Client: What surface does this minibinder cover on its target, the extracellular endo-alpha-(1->5)-L-arabinanase C-terminal domain-containing protein from Gammaproteobacteria?

The target is: MKKLISLCVFAMVSNSVSAFESQDLNGIWCFYEQEGAGNTVEEKVTITLNDDGTYKWSDVFWKQDGTWSVADDKLIMSDVGSHKLVSVTADKVEMTRGSTMRMRKGACS

The 70-residue starting binder is: SLEEMLYRLRNGPSSKSAYKRFLRRYIAETSNERLRAKAERILERFEEEDPDEETMESLFQDLYFAIRAQ

Co-folded model of the target and the binder:
């Protein structure tokens, strides 16, 4: 009677960290909404995430360039900060840093 | 301008002095008594407790939304 050894299978389950990849984020996005403290406010920031690891931030008062990357579940933009990615689709991004930021594909209009 | 300073603080990180500089100017310039009082309480806590930058960012965020929602 061979009971047995198949039990080893359970010991090999690892915790997978949710993997967001840089190519999922490449492109031009409009940060159009921020939600926090019981309020939702309209934003208007065009964020360009280039495949060479550079970004451009363009809002009503200034433009800023820097470097970006994705590490684990975080989008990291130099001088802007680290945001936890909640969901990424072809058309939408939701991410958090205290508040929730929402982006849609394409430049703000 | 005060509005430009607000937007620079919308998405941290920022220095502790940048938060305090905004708060002092906002307290001086706003005509909204409720928001002035809120800003005064936040500034008092920053000066008395000297919290870390993450804590300052979190407390400032409540004021950001209150200002943007008016």
């Amino acid at each position: 009677m061979k009971k047995l050894i198949s039990l080893c299978v359970f010991a090999m389950v690892s915790n997978s960290v949710s993997a967001f990849e840089s190519q999922d984020l490449n492109g031009i996005w409009c940060f159009y909404e921020q939600e926090g403290a019981g309020n939702t406010v309209e934003e208007k920031v065009t964020i360009t995430l280039n495949d060479d690891g550079t970004y451009k931030w363009s809002d009503v008062f200034w433009k800023q360039d820097g470097t970006w990357s994705v590490a684990d579940d975080k989008l990291i933009m130099s001088d802007v900060g680290s945001h936890k990615l909640v969901s990424v689709t072809a058309d939408k991004v939701e991410m958090t840093r205290g508040s929730t930021m929402r982006m849609r594909k394409g430049a703000c209009s | 301008s005060l509005e430009e300073m607000l937007y620079r603080l919308r998405n941290g990180p920022s220095s502790k002095s940048a938060y305090k500089r905004f708060l002092r100017r906002y307290i001086a310039e706003t005509s909204n008594e409720r928001l002035r009082a809120k800003a005064e309480r936040i500034l008092e806590r920053f000066e008395e407790e000297d919290p870390d930058e993450e804590t300052m960012e979190s407390l400032f965020q409540d004021l950001y939304f209150a200002i943007r929602a008016q």

Consultant: It covers several strands and their adjoining loops. Binder helix 1 lies against the target's aromatic Trp57, Phe61 and Trp62, while helix 4 crosses target Val41 and reaches the charged Glu43 and Arg97. However plausible, all structures and binding effects here are computed, not measured.

Client: What comes of mutating the binder's Glu4 to Arg, Asn11 to His and Gly12 to Phe?

Consultant: This mutant ranks higher and becomes the baseline. In helix 1, Glu4 only rests against target Phe61, whereas Arg4 also hydrogen-bonds to its backbone and engages Trp62. His11 keeps target Trp57 and adds Phe31. In the following loop, Phe12 replaces a glycine lacking steady contacts and nestles against target Trp57, Trp62, Gln64 and Val80. Covering that largely hydrophobic patch plausibly helps, though the mutations share the credit.

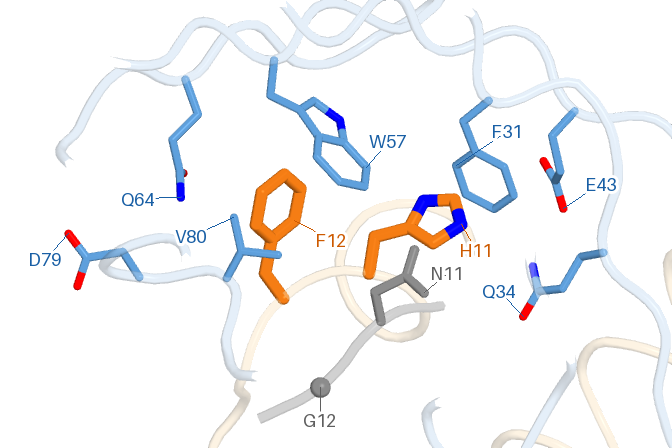
Asn11 to His and Gly12 to Phe near target Phe31, Trp57 and Val80, with old side chains gray, new ones orange and target residues blue. In every panel, a dashed line is a polar contact in that particular model; only those that persist from model to model count as bonds in the text.

Client: And Arg4 to Glu, Tyr7 to His and Arg10 to Leu, all in helix 1?

Consultant: Predicted affinity falls sharply. Glu4 and His7 retain only target Phe61, giving up Trp62 and Val60 respectively. Leucine's side chain cannot make Arg10's hydrogen bonds to target Gln34 and Ser99.

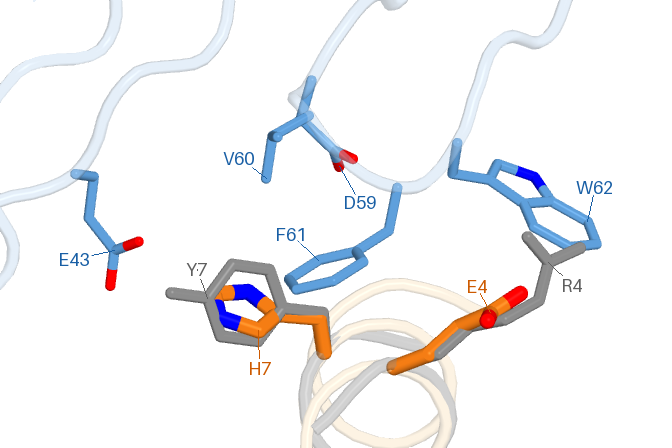
Arg4 to Glu and Tyr7 to His beside target Val60, Phe61 and Trp62.

Client: What about Arg4 to Ala and Tyr7 to Glu, with Tyr64 to Glu in helix 4?

Consultant: That ranks far lower. No reliable binding arrangement emerges, so the new contacts are unknown. Losing side chains that cover target Phe61, along with Tyr64's hydrogen bond to target Glu43, may be responsible.

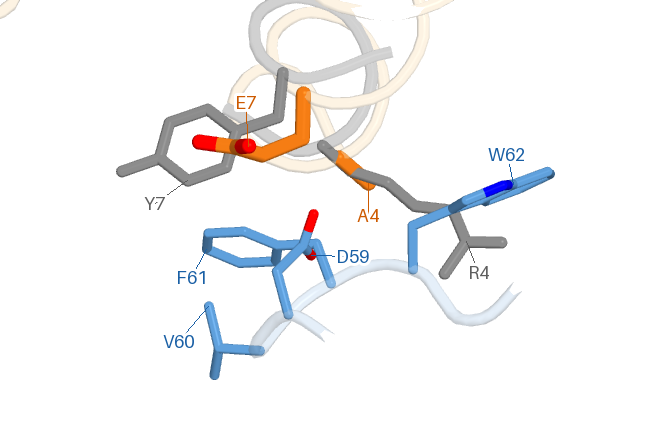
Tyr7 to Glu and Arg4 to Ala with target Asp59, Phe61 and Trp62.

Client: Suppose we change Arg8 to Phe, Tyr64 to Asn and Arg68 to Asn?

Consultant: This is expected to hurt considerably. On helix 4, Arg68 forms a salt bridge with target Glu43 and a hydrogen bond to the Glu42 backbone. Both vanish, as does Tyr64's bond, probably because asparagine is short and neutral. On helix 1, Phe8 keeps target Trp62 but loses arginine's hydrogen bond to target Gln64.

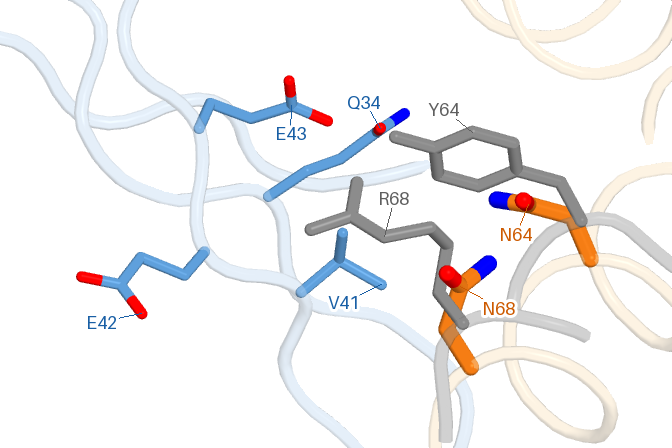
Arg68 to Asn and Tyr64 to Asn near target Val41, Glu42 and Glu43.

Client: How do Glu3 to Lys, Phe12 to Ala and Tyr64 to Phe fare?

Consultant: They rank far lower, without a dependable model of the complex. Alanine lacks the ring that covers the target's tryptophans, and Phe64 lacks the hydroxyl that bonds to target Glu43. Either could matter, as could reversing the charge of Glu3, which meets target Phe61 from helix 1.

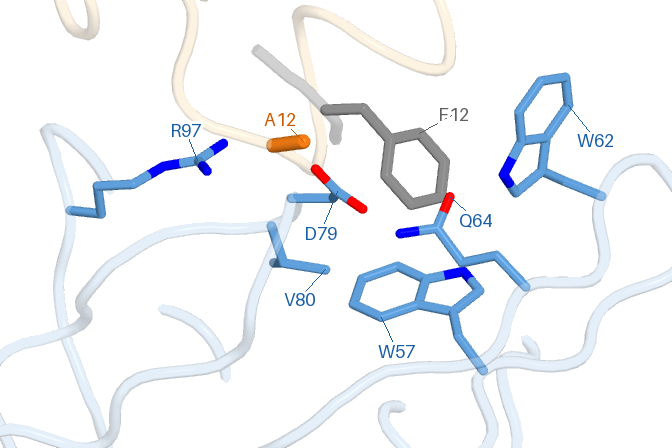
Phe12 to Ala with target Trp57, Trp62 and Val80.

Client: Within helix 4, what about Glu57 to Gln, Gln61 to Glu and Ala69 to Asp?

Consultant: There is a large fall in predicted affinity. Neutral Gln57 loses the salt bridge to target Arg97, a plausible cost. Glu61 hydrogen-bonds to target Ser99 but no longer lies against Gly98, while Asp69 touches target Asn39 as alanine does.

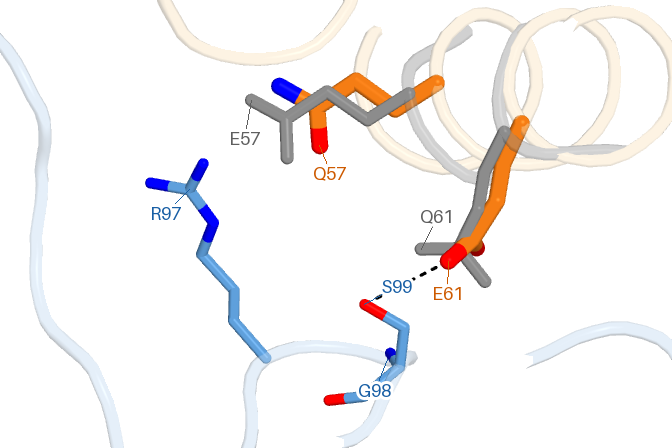
Gln61 to Glu and Glu57 to Gln beside target Arg97, Gly98 and Ser99.

Client: And Glu3 to Asn, Phe12 to Asp and Phe65 to Met?

Consultant: The mutant ranks far lower, and its placement is uncertain. Aspartate probably suits Phe12's hydrophobic surroundings poorly. In the baseline, Phe65 on helix 4 spreads over target Gln34 through Ala37, Val41 and Ser99; whether methionine can substitute is unresolved.

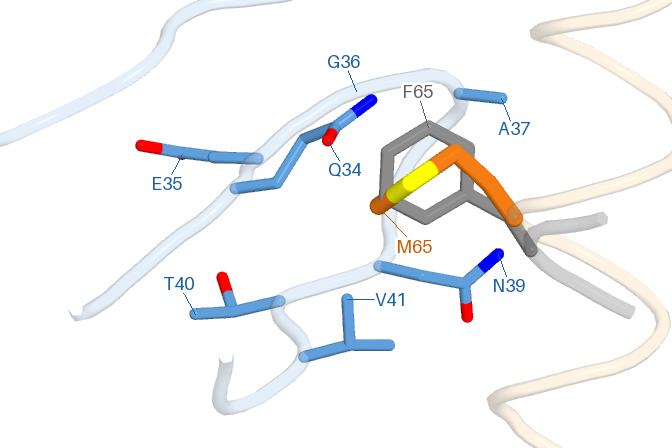
Phe65 to Met with target Gln34, Gly36 and Val41.

Client: What happens with Pro13 to Tyr, Glu57 to Tyr and Arg68 to Asn?

Consultant: Predicted affinity falls. In the binder's loop, Tyr13 exchanges proline's packing against target Asp79 and Val80 for backbone hydrogen bonds. Tyr57 lies against target Arg97 and bonds to its backbone. These gains apparently fail to offset the lost salt bridges to target Arg97 and Glu43, and lost hydrogen bonds from binder Arg4.

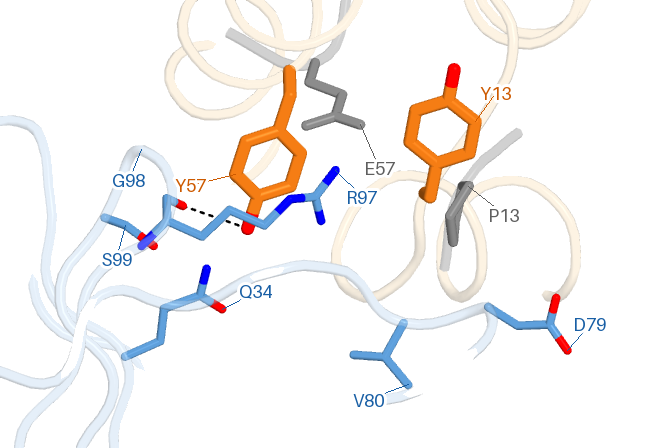
Pro13 to Tyr and Glu57 to Tyr near target Asp79, Val80 and Arg97.

Client: How about Glu3 to Lys, Pro13 to Asp and Arg68 to Phe?

Consultant: Together they are expected to hurt badly. Lys3 only grazes target Phe61, and Asp13 makes backbone bonds to target Asp79 and Val80. Phe68 preserves packing against target Val41 but loses Glu42 and Glu43, suggesting that arginine's charged tip matters beyond its bulk.

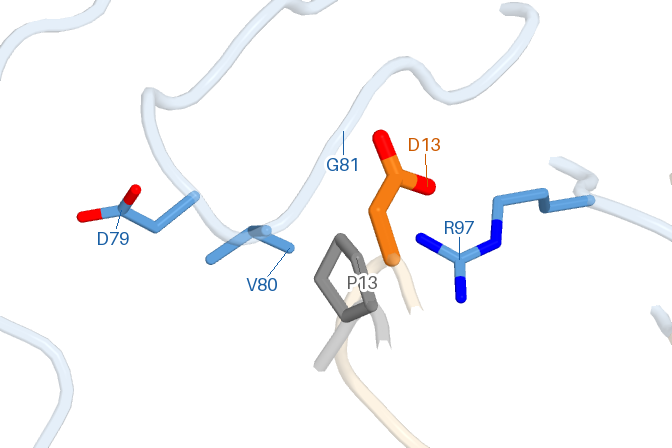
Pro13 to Asp beside target Asp79 and Val80.

Client: Take Glu3 to Phe, Phe12 to Lys and Gln61 to Leu.

Consultant: That mutant ranks lower. Phe3 still meets target Phe61, but Lys12 leaves the tryptophans and merely brushes target Asp79, Val80 and Arg97. Leu61 keeps target Gly98 without glutamine's hydrogen bond to the Ser99 backbone. Both losses may contribute.

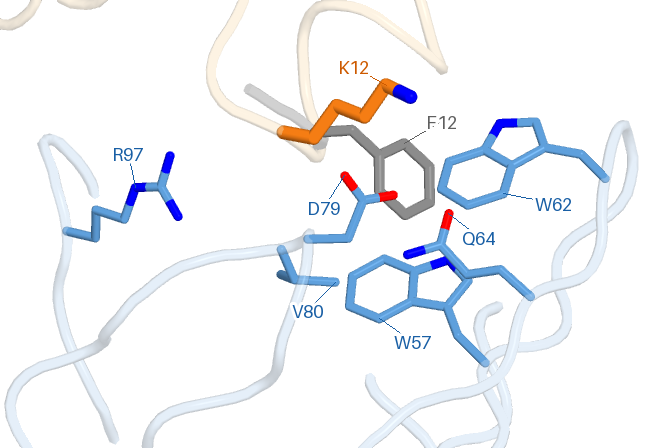
Phe12 to Lys with target Trp57, Trp62, Asp79 and Val80.

Client: What of Ser1 to Val, Arg4 to Gln and Arg68 to Glu?

Consultant: Predicted affinity falls steeply. The binder's terminal residue loses a faint touch on target Phe61, and Gln4 holds none of arginine's contacts. Glu68 still reaches target Val41, but an acid cannot replace the salt bridge to Glu43 and may be repelled.

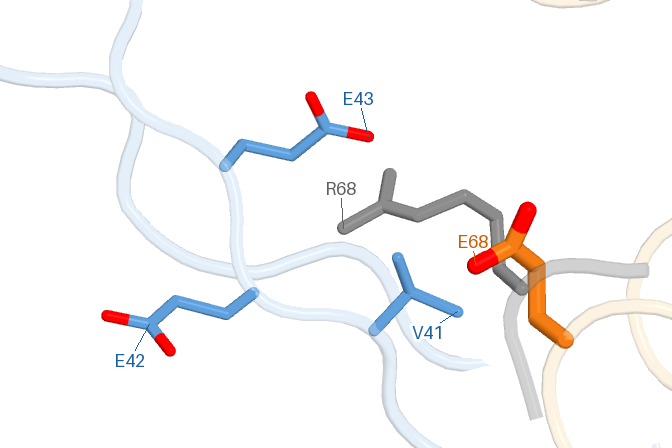
Arg68 to Glu near target Val41, Glu42 and Glu43.

Client: And Glu3 to Asp, Arg4 to Tyr and Glu57 to Arg?

Consultant: This ranks far below the baseline. Asp3 and Tyr4 both lose target Phe61, although the tyrosine still leans on Trp62. Arg57 puts a positive charge beside target Arg97, likely turning attraction into repulsion.

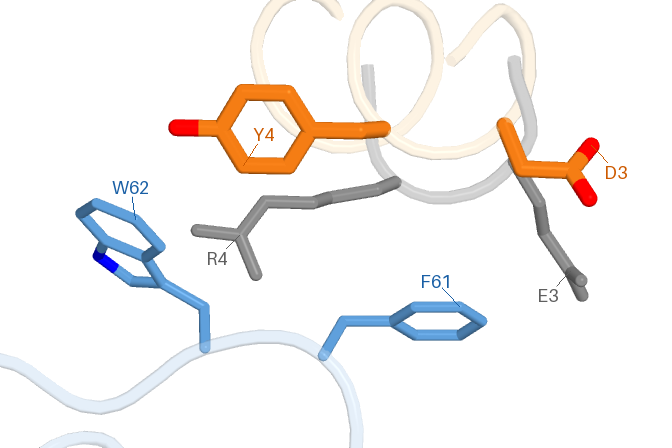
Arg4 to Tyr and Glu3 to Asp beside target Phe61 and Trp62.

Client: What follows from Glu3 to Leu, Pro13 to Ala and Phe65 to Tyr?

Consultant: They are expected to hurt substantially. Leu3 loses target Phe61, and Ala13 trades packing for a backbone bond to target Val80. Tyr65 bonds to the target's Gly36 backbone but leaves Gln34, Glu35 and Ser99. Binder Arg4 also loses its hydrogen bonds, so the cost may extend beyond the mutated sites.

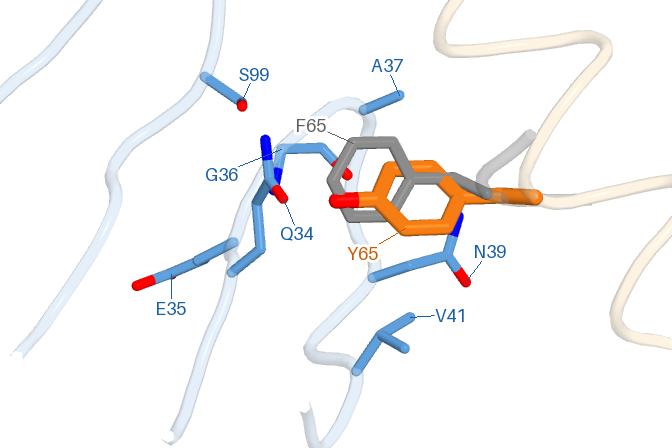
Phe65 to Tyr near target Gly36, Ala37, Asn39 and Val41.

Client: How about Tyr7 to His, Pro13 to Lys and Phe65 to Leu?

Consultant: Predicted affinity rises, making this the new baseline. His7 keeps target Phe61 but releases Val60. Lys13 leaves target Val80, stays against Asp79 and adds a backbone hydrogen bond there; its charge may suit that acidic neighbor. Leu65 covers less than phenylalanine, retaining target Gln34, Gly36 and Val41. The contacts alone do not explain the gain or single out a mutation.

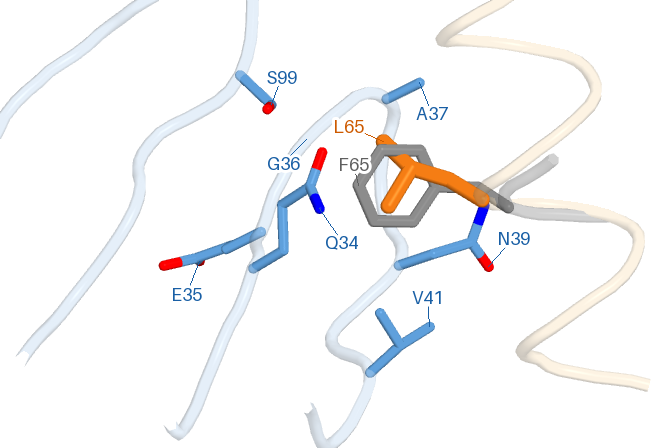
Phe65 to Leu near target Gln34, Gly36 and Val41.

Client: From there, what about Arg4 to Leu, Tyr64 to Arg and Leu65 to Met?

Consultant: It ranks far lower, with no trustworthy placement on the target. Leucine cannot reproduce Arg4's side-chain hydrogen bonding, and the other mutations may disturb contacts with target Glu43 and Val41, but the cause remains uncertain.

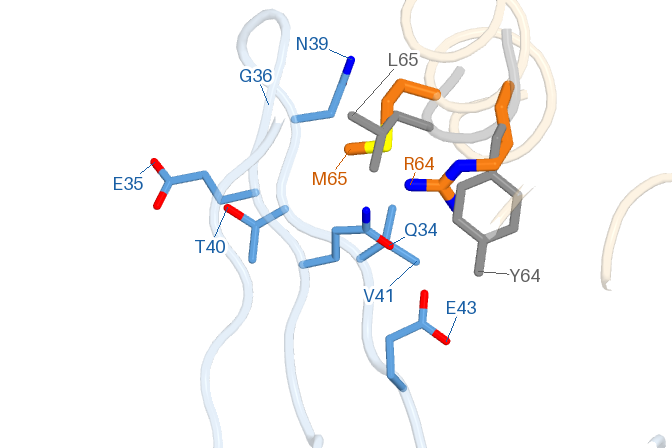
Leu65 to Met and Tyr64 to Arg with target Gln34, Val41 and Glu43.

Client: And Arg10 to Lys, Phe12 to Ile and Ala69 to Val?

Consultant: Predicted affinity falls a long way. Lys10 keeps the hydrogen bond to target Gln34 but loses those to Ser99 and the Arg97 backbone, suggesting that arginine's branched tip offers more than charge. Ile12 holds target Trp62 and Val80 but misses Trp57 and Gln64. Val69 stays against target Asn39.

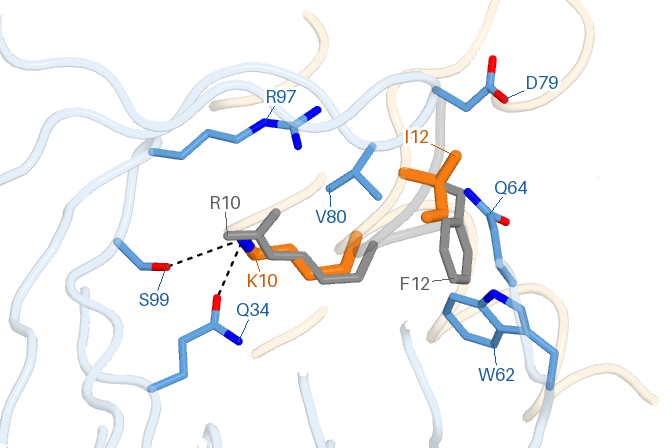
Phe12 to Ile and Arg10 to Lys near target Gln34, Trp62, Val80 and Ser99.

Client: What do Arg10 to Gln, His11 to Thr and Gln61 to Trp do?

Consultant: They are expected to hurt greatly. Gln10 likewise bonds only to target Gln34, while Thr11 retains target Trp57. Trp61 rests against target Arg97 and Gly98 but surrenders the Ser99 backbone bond. Both helices thus lose their bonds to that serine, a possible explanation.

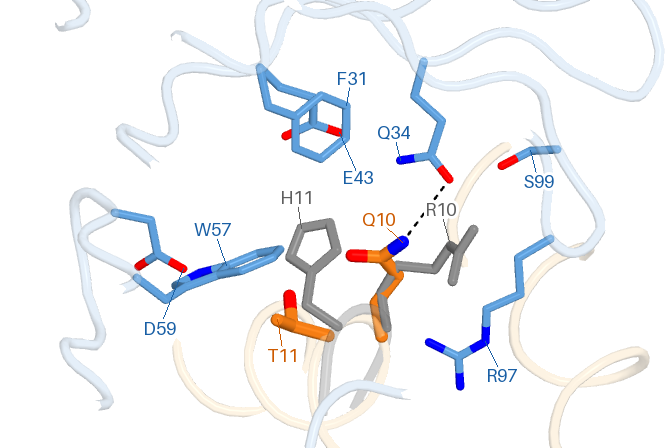
His11 to Thr and Arg10 to Gln near target Gln34, Trp57 and Ser99.

Client: And Arg4 to Trp, Arg8 to Phe and Arg68 to Phe?

Consultant: This mutant ranks much lower. Trp4 preserves most of arginine's contacts with target Phe61 and Trp62. The phenylalanines also keep their packing, but lose polar links to target Gln64, Glu42 and Glu43, which aromatic bulk apparently cannot replace.

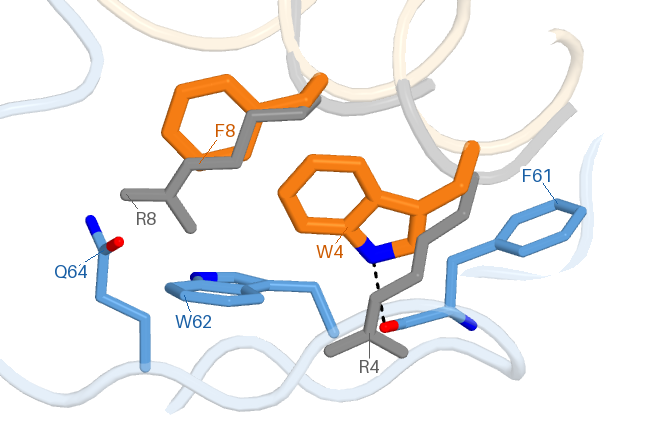
Arg4 to Trp and Arg8 to Phe beside target Phe61, Trp62 and Gln64.

Client: Which design comes out best overall?

Consultant: The one combining Glu4 to Arg, Tyr7 to His, Asn11 to His, Gly12 to Phe, Pro13 to Lys and Phe65 to Leu. It ranks far higher than the start, with a confidently predicted interface.

Its sequence is: SLERMLHRLRHFKSSKSAYKRFLRRYIAETSNERLRAKAERILERFEEEDPDEETMESLFQDLYLAIRAQ

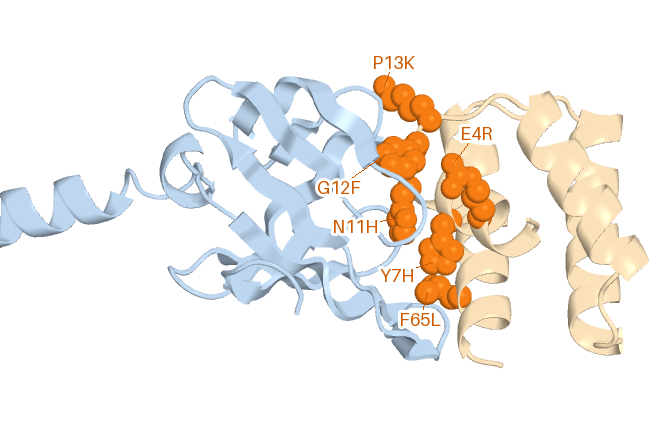
The whole final complex, with the target pale blue, the binder pale orange and side chains that differ from the start as orange spheres.

Client: So what does this target want from a binder?

Consultant: Because the mutations come in groups, each preference is an inference. Along helix 1 and its loop, the predictions favor Phe12's ring against the target's tryptophans and Val80. They also favor arginines that supply hydrogen bonds: Arg4 at target Phe61 and Trp62, Arg8 at target Gln64, and Arg10 at target Gln34 and Ser99. Binder His7, His11 and Lys13 fit alongside.

On helix 4, they favor complementary charges, with Glu57 facing target Arg97 and Arg68 facing target Glu43. Binder Gln61 and Tyr64 add hydrogen bonds to target Ser99 and Glu43 respectively, and hydrophobic Leu65 covers target Val41.

The predictions disfavor small, charged or aliphatic replacements for binder Phe12, like charges across either salt bridge, and swaps that preserve packing while discarding the arginines' polar contacts.